Client: Which surface does my nanobody cover on ribosomal protein uL29 from Candidatus Roizmanbacteria?

Target: MRKIINEIKKKSITELENETVNLRNELAKLKLESAVNQVKDTNIIMKKRKELAVVLTILGQKKEIEKINNLNETS

Starting nanobody: QVQLQESGGGLVQAGGSLRLSCTASGRTLALSAVGWFRQAPGKEREFVATVLVILGATDYADSVKGRFTISRDNAKNTVYLQMNSLKPEDTAVYYCAASEGLYLERPSDADYWGQGTQVTVSS

Computed backbone of the complex, before any changes:
Amino acid sequence: MRKIINEIKKKSITELENETVNLRNELAKLKLESAVNQVKDTNIIMKKRKELAVVLTILGQKKEIEKINNLNETS
Amino acid sequence: QVQLQESGGGLVQAGGSLRLSCTASGRTLALSAVGWFRQAPGKEREFVATVLVILGATDYADSVKGRFTISRDNAKNTVYLQMNSLKPEDTAVYYCAASEGLYLERPSDADYWGQGTQVTVSS
């Protein structure tokens, strides 16, 4: 496992949610720029989508853990 | 398609500090990670630090952890490496590197390189 993944996992749910918004915006900008500039690297958009997918997977895992912890905190 | 320009290197006494800058130009939306590597004479390029452009997560080589801090200013397309408590063994040419992918931990991960800036730490 790459060390940077562990650093992403340390971020809070709120931070990761904000970063998914930022990633979606950057992906949209990249798609527009690629169309205008006819970018030859056909994999760049897929690489950016993979980055978003990694963050969404981590976010989902953290939300599941939070859900379990909240059930255990009978209040 | 992306150009990286380093600045801020120089000569400093042991225990001193320097801040390196790396400014990106060109198609910078393609970048996911920016970081620093260094190469001492007779040695291979080694990882120093990386930061994810959007997510802001950082990672450091064990040899610099606690002394060096990487940060970014996306408005200026600039990444900084604050180097504190410098030691003679930190003497090297420091290279800015960037990747279109999430990972920038090895020289082979880098898609773009800067020209390098010399840092010399005297005892």
């Amino acid at each position: 496992m790459r060390k940077i993944i562990n650093e992403i996992k340390k971020k809070s749910i709120t931070e990761l949610e904000n970063e998914t918004v930022n990633l979606r915006n950057e992906l949209a900008k990249l798609k527009l720029e690629s169309a205008v500039n006819q970018v030859k690297d056909t994999n760049i958009i897929m690489k950016k989508r993979k980055e978003l997918a990694v963050v969404l997977t981590i976010l989902g895992q953290k939300k599941e853990i939070e859900k379990i912890n909240n059930l255990n905190e009978t209040s | 398609q992306v150009q990286l320009q380093e600045s801020g290197g120089g000569l400093v006494q042991a225990g001193g500090s320097l801040r390196l800058s790396c400014t990106a130009s060109g198609r910078t939306l393609a970048l996911s990670a920016v970081g620093w590597f260094r190469q001492a004479p007779g040695k291979e390029r080694e990882f120093v630090a990386t930061v994810l452009v959007i997510l802001g997560a950082t990672d450091y080589a064990d040899s610099v952890k606690g002394r060096f801090t990487i940060s970014r200013d996306n408005a200026k397309n600039t990444v900084y490496l604050q180097m504190n408590s410098l030691k003679p063994e930190d003497t090297a040419v420091y290279y800015c590197a960037a990747s279109e992918g999430l990972y920038l931990e090895r020289p082979s991960d880098a898609d773009y390189w800067g020209q390098g800036t010399q840092v010399t730490v005297s005892s």

Consultant: A mostly helical face, where hydrophobic side chains lie among charged ones. CDR1 sits by the target's Leu30, Glu33 and Lys48, CDR2 by Ile4, Ile8 and Leu23, and CDR3 reaches Arg2, Ile44 and Val54. Numbering is sequential along each chain, not an antibody scheme. All structures and effects on binding here come from computed models of the interface, not from measurement.

Client: What does L29I/T50V do?

Consultant: Predicted binding is essentially unchanged. In CDR1, Leu29 rests against the target's Lys29 and Leu30, while isoleucine keeps only Leu30. Position 50 just grazes target Ile4 either way. The starting design remains the running best.

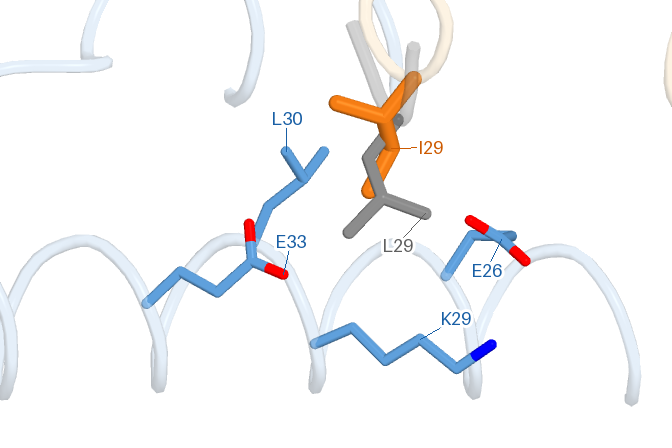
L29I near target Lys29 and Leu30, with the old side chain gray, the new one orange and target residues blue. Each close-up shows one of several predicted models, with close polar atoms joined by dashes; the text counts only contacts that most of the models share.

Client: And R27K/Y103N?

Consultant: The calculation strongly disfavors it. The candidate gives up Arg27, salt-bridged to target Glu33, and Tyr103, whose ring covers target Arg2, Ile4 and Ile5. Small, polar asparagine seems a poor substitute for that ring, but no reliable pose emerges to show the new contacts.

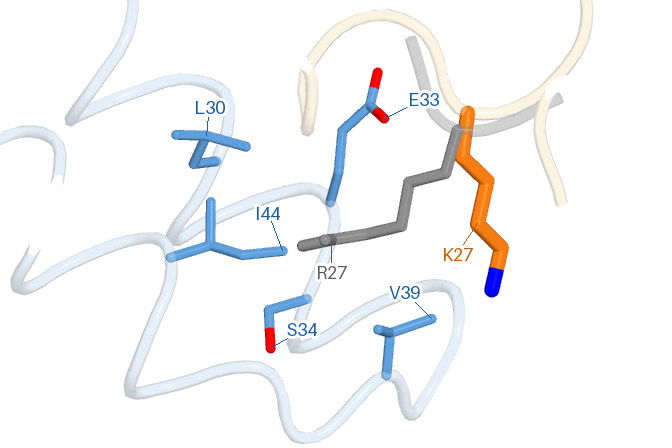
R27K with target Leu30, Glu33 and Ser34.

Client: How about R27E/E100D?

Consultant: It underperforms in silico. The binding pose is uncertain, so I can only infer why: glutamate at 27 may repel target Glu33, and the shorter aspartate may struggle to reach Glu100's target partners, Ile44 and Lys47.

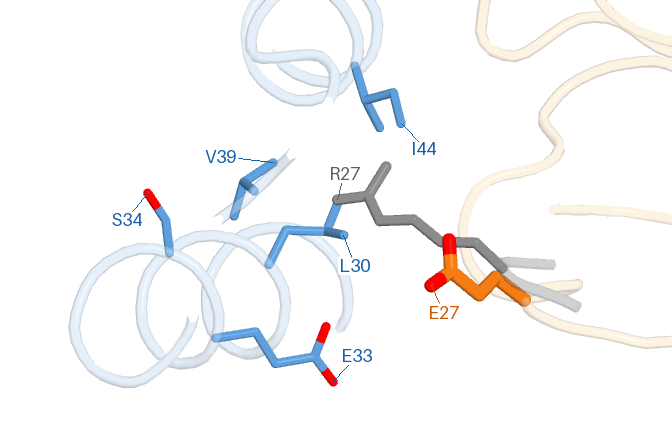
R27E beside target Glu33 and Val39.

Client: What happens with D59F/E100Q?

Consultant: Predicted binding is improved, making this the running best. In CDR2, Asp59 pairs with target Lys3 but lies near the like-charged Glu7; phenylalanine lies against both, without that repulsion. Gln100 keeps target Ile44 while losing the Lys47 salt bridge, and binder Glu105 gains contact with Lys3. Either mutation could account for the gain.

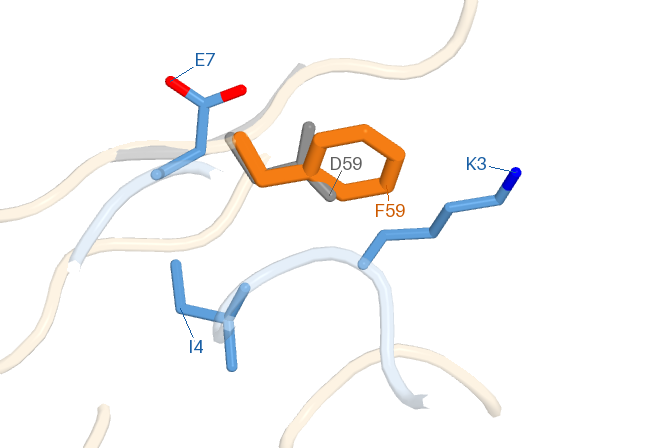
D59F with target Lys3, Ile4 and Glu7.

Client: What about I54V/L55V?

Consultant: The calculation favors it, and both mutations carry forward. At binder position 54, valine keeps isoleucine's contacts with target Asn22, Leu23 and Glu26. At 55, leucine's packing against target Ile8, Glu19, Leu23 and Val55 shifts toward Lys11, and the backbone hydrogen bond to Lys11 survives. Smaller side chains may seat CDR2 more comfortably, though the contacts offer no clear explanation.

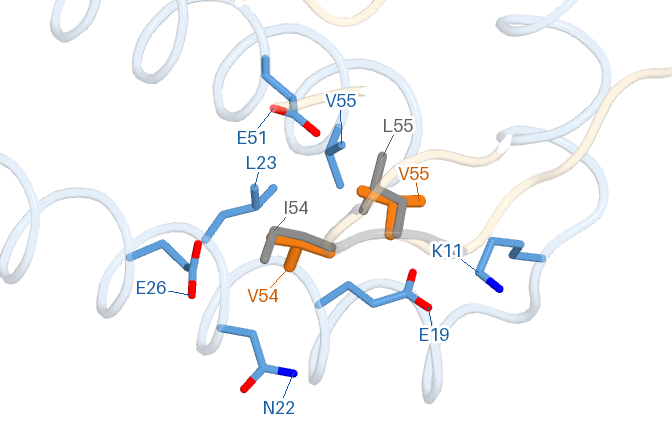
L55V and I54V among target Lys11, Asn22, Leu23 and Glu26.

Client: And A30S/A33S/F59L/D109E?

Consultant: This is predicted to boost binding and becomes the running best. Ser30 touches target Ile44 as alanine did, and position 33 still has no lasting contact. Leu59 keeps target Lys3 but leaves Glu7, while the longer Glu109 preserves the salt bridge to target Arg2. Binder Glu105 loses its contacts with Lys3 and Ile4, so the source of the gain is unclear.

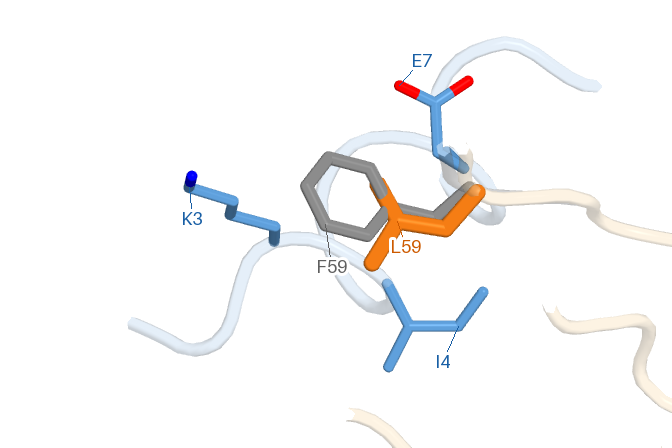
F59L beside target Lys3 and Glu7.

Client: How does R27S/G56V fare?

Consultant: Predicted binding is reduced. Arg27 bridges target Glu33 and Asp41 in the running best, and serine reaches neither. Gly56 only skims target Lys11, whereas Val56 makes backbone hydrogen bonds to Lys11 and Glu19. Meanwhile, binder Val55 loses its own Lys11 bond and Ala57 leaves target Ile8, so a disturbed CDR2 may contribute.

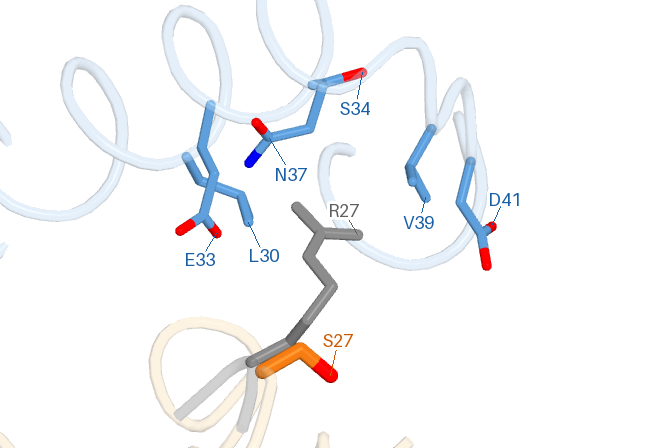
R27S near target Glu33 and Asp41.

Client: What of R27K/R106Y?

Consultant: Predicted binding stays about level, leaving the running best in place. Lys27 holds neither of arginine's salt bridges. In CDR3, Tyr106 removes a positive charge near target Arg2 but scarcely contacts it. Either the effects offset each other or those bridges matter less than they appear to.

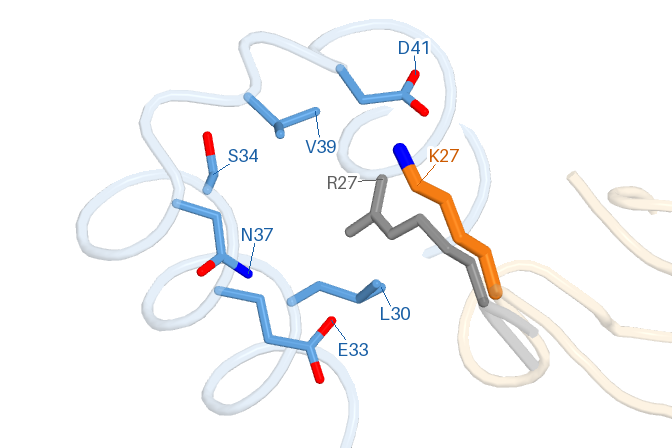
R27K with target Glu33, Val39 and Asp41.

Client: And L59V/R106Y?

Consultant: The calculation finds little difference, so neither is kept. Val59 retains target Lys3 and adds Ile4. Tyr106 again just brushes target Arg2, and binder Glu105 loses its salt bridge there. Removing the like charge at 106 brings no net benefit in either pairing.

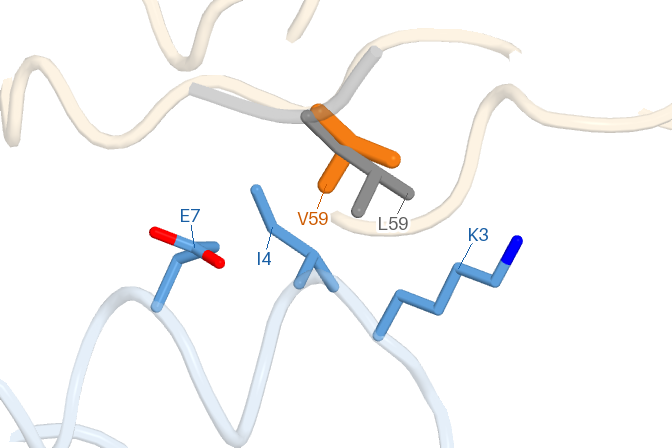
L59V beside target Lys3 and Ile4.

Client: What does L29A/S32R/A57G/L102I do?

Consultant: It underperforms badly in silico. Ala29 loses leucine's hold on target Lys29, Leu30, Glu33 and Lys48. Gly57 gives up target Ile8 and most contact with Glu7, and Ile102 keeps target Glu51 but loses Val54. Arg32 replaces a hydrogen bond to Glu51 with salt bridges to Glu19 and Glu51, while approaching the target's positive Lys48. The new bridges apparently cannot offset that repulsion and the lost packing.

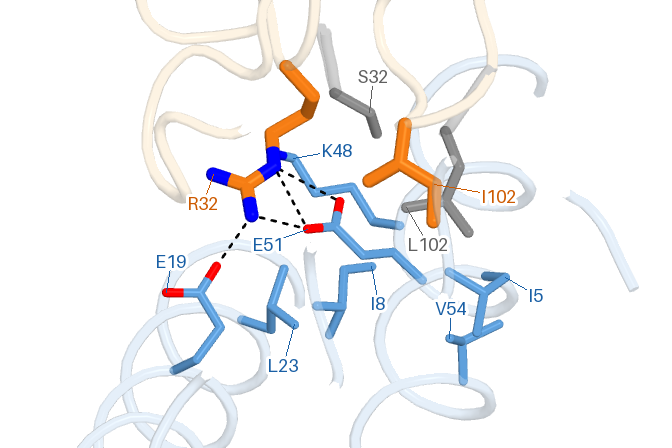
L102I and S32R with target Glu19, Lys48, Glu51 and Val54.

Client: How about V54R/T58W?

Consultant: Predicted binding is sharply reduced. Arg54 gains a salt bridge to target Glu26, but loses Asn22 and brings its charge near Lys48. Trp58, like threonine, hardly reaches target Ile4 and Glu7. A long cation may suit this mixed-charge pocket poorly, although tryptophan's bulk could also be responsible.

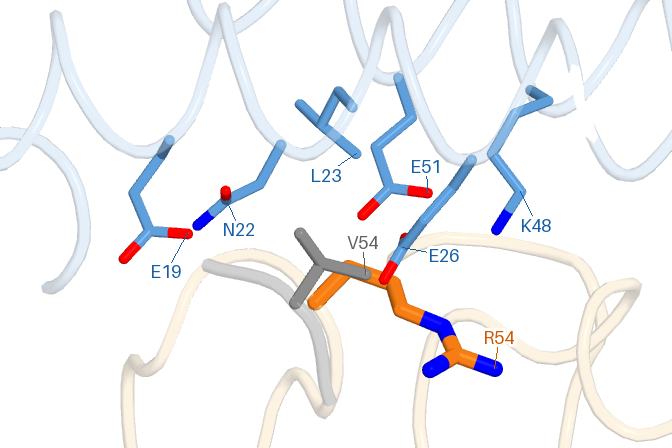
V54R among target Asn22, Glu26 and Lys48.

Client: And S30A/L52A/L59D/Q100K?

Consultant: The calculation disfavors it heavily. Ala52 loses leucine's packing on target Ile4 and Ile8, and Asp59 again puts negative charge by target Glu7. Lys100 keeps target Ile44 but loses glutamine's hydrogen bond to Lys47, while Ala30 touches Ile44 as serine does. Uncovering the hydrophobic patch is one plausible cause among several.

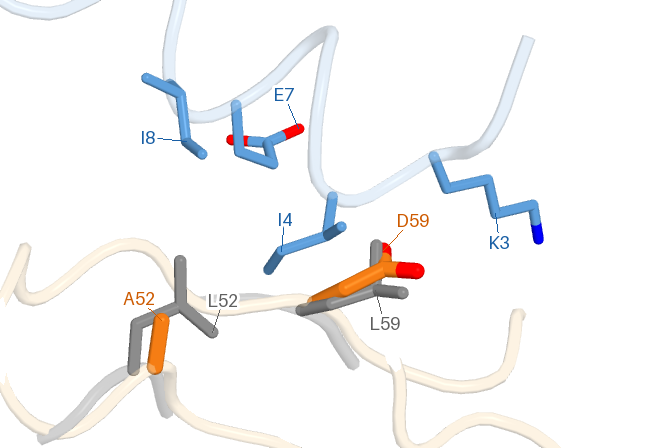
L59D and L52A with target Lys3, Ile4, Glu7 and Ile8.

Client: What about R27Q/L31F/S32K/G56E?

Consultant: It is predicted to diminish binding greatly, and no dependable pose is found. Three CDR1 anchors change together: Arg27 at target Glu33 and Asp41, Leu31's backbone at Lys48, and Ser32 at Glu51. Binder Gly56 also gains an acidic side chain. I cannot separate their effects.

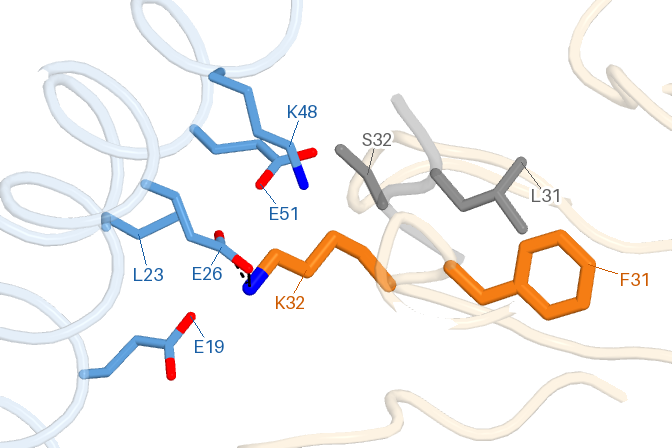
S32K and L31F near target Glu26, Lys48 and Glu51.

Client: How does L29Q/Y103R fare?

Consultant: It falls far below the running best in silico. Gln29 keeps most of leucine's contacts, losing target Glu33. Arg103, however, makes only glancing contact with target Arg2 and Ile4, and none with Ile5. Trading an aromatic ring for a cation on this hydrophobic, positively charged patch is the likelier cause.

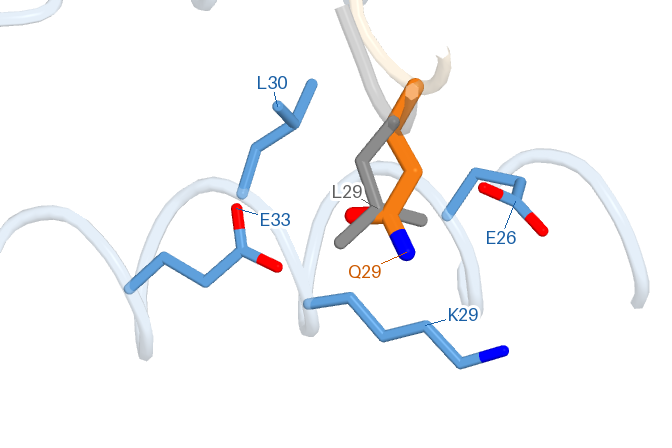
L29Q with target Lys29, Leu30 and Glu33.

Client: And L29V/G56K/T58D/L102I?

Consultant: The calculation disfavors it. Val29 keeps target Leu30 and Glu33 but loses Lys29 and the backbone bond to Lys48, and binder Arg27 parts from Glu33. Ile102 again misses target Val54. Lys56 gains backbone bonds to target Lys11 and Glu19, while Asp58 stays peripheral like threonine. Thinner packing may outweigh the added bonds.

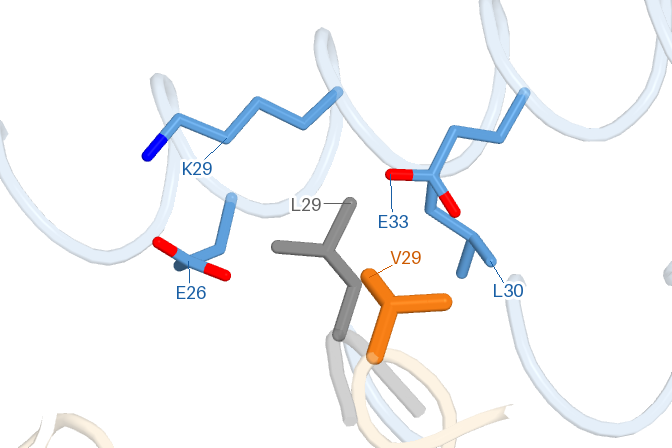
L29V beside target Lys29, Leu30 and Glu33.

Client: What happens with L52M/V54G?

Consultant: Predicted binding is about the same, and the running best stands. Flexible, hydrophobic Met52 keeps target Ile4 and Ile8 and adds Glu51. Gly54 gives up valine's packing, only skimming target Glu19 and Asn22, while binder Val55 shifts its backbone bond from Lys11 to Glu19. Position 54 seems to need little bulk, at least alongside methionine.

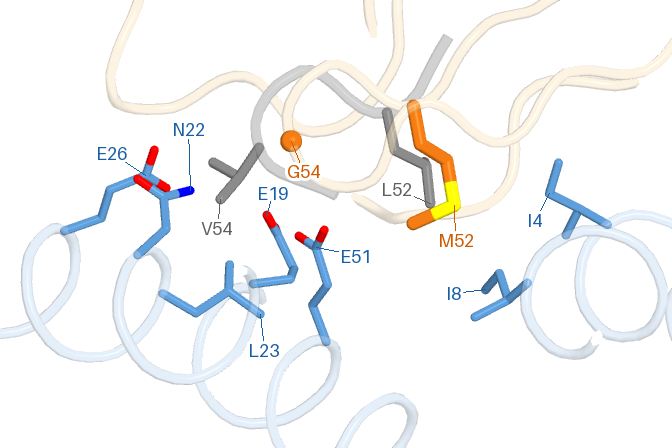
L52M and V54G with target Ile4, Ile8, Asn22 and Glu51.

Client: And R27K/V54T/T58I/E105K?

Consultant: Predicted binding drops steeply, with no trustworthy pose. Glu105 forms a salt bridge with target Arg2, so lysine there could turn attraction into repulsion. Lys27 is tolerated in an earlier candidate and position 58 is peripheral, but Thr54 also brings a hydroxyl toward target Leu23. The charge reversal is only a suspect.

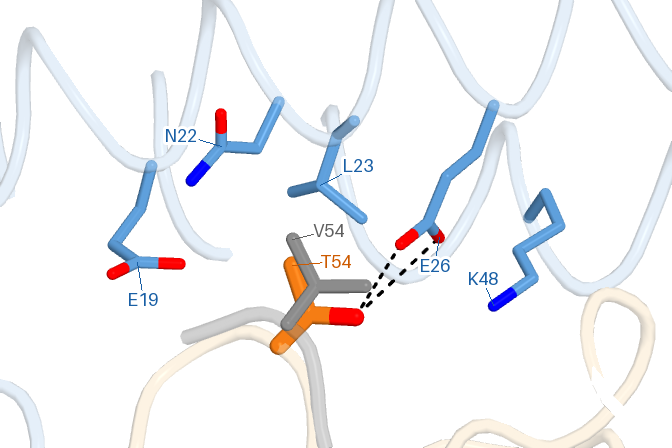
V54T near target Asn22, Leu23 and Glu26.

Client: What about L52S/Q100E?

Consultant: It underperforms by a wide margin in silico. Glu100 keeps target Ile44 and turns the Lys47 hydrogen bond back into a salt bridge. Ser52 abandons target Ile4 and Ile8 and only grazes Glu51. As with alanine, and unlike methionine, the patch loses its cover, which probably costs more than the bridge returns.

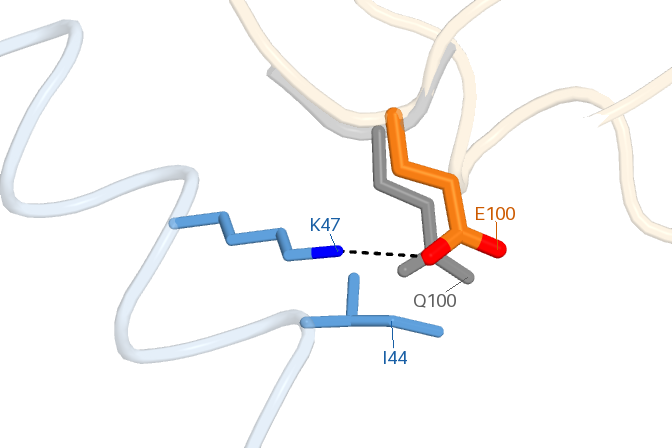
Q100E with target Ile44 and Lys47.

Client: Which design comes out best overall?

Consultant: The one carrying A30S/A33S/I54V/L55V/D59L/E100Q/D109E. It far outperforms the start in silico, and its interface is modelled with confidence.

Final nanobody: QVQLQESGGGLVQAGGSLRLSCTASGRTLSLSSVGWFRQAPGKEREFVATVLVVVGATLYADSVKGRFTISRDNAKNTVYLQMNSLKPEDTAVYYCAASQGLYLERPSEADYWGQGTQVTVSS

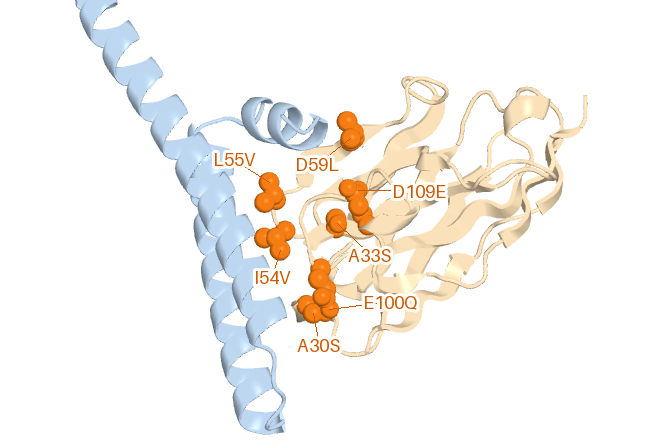
The final complex, with the target pale blue, the binder pale orange and side chains that differ from the start as orange spheres.

Client: So what does this target want from a binder?

Consultant: The predictions favor hydrophobic cover for the target's Ile4, Ile5 and Ile8, supplied by leucine or methionine at binder position 52 and tyrosine at 103. Elsewhere on the binder, they favor compact side chains at 54 and 55, an uncharged hydrophobic one at 59, and leucines at 29 and 102 to reach target Leu30 and Val54, though isoleucine also serves at 29.

Around that packing, the favored binder has Ser32 facing target Glu51, Gln100 facing Lys47, and glutamates at 105 and 109 facing Arg2. Its Arg27 pairs with target Glu33 and Asp41, but can be replaced in at least one setting.

The predictions argue against shrinking binder position 52, replacing Tyr103 or Gly56, placing an acid at 59, or putting cations at 32, 54 or 105. These are inferences from combined mutations, but the modelled pattern recurs: a new salt bridge does not make up for lost packing.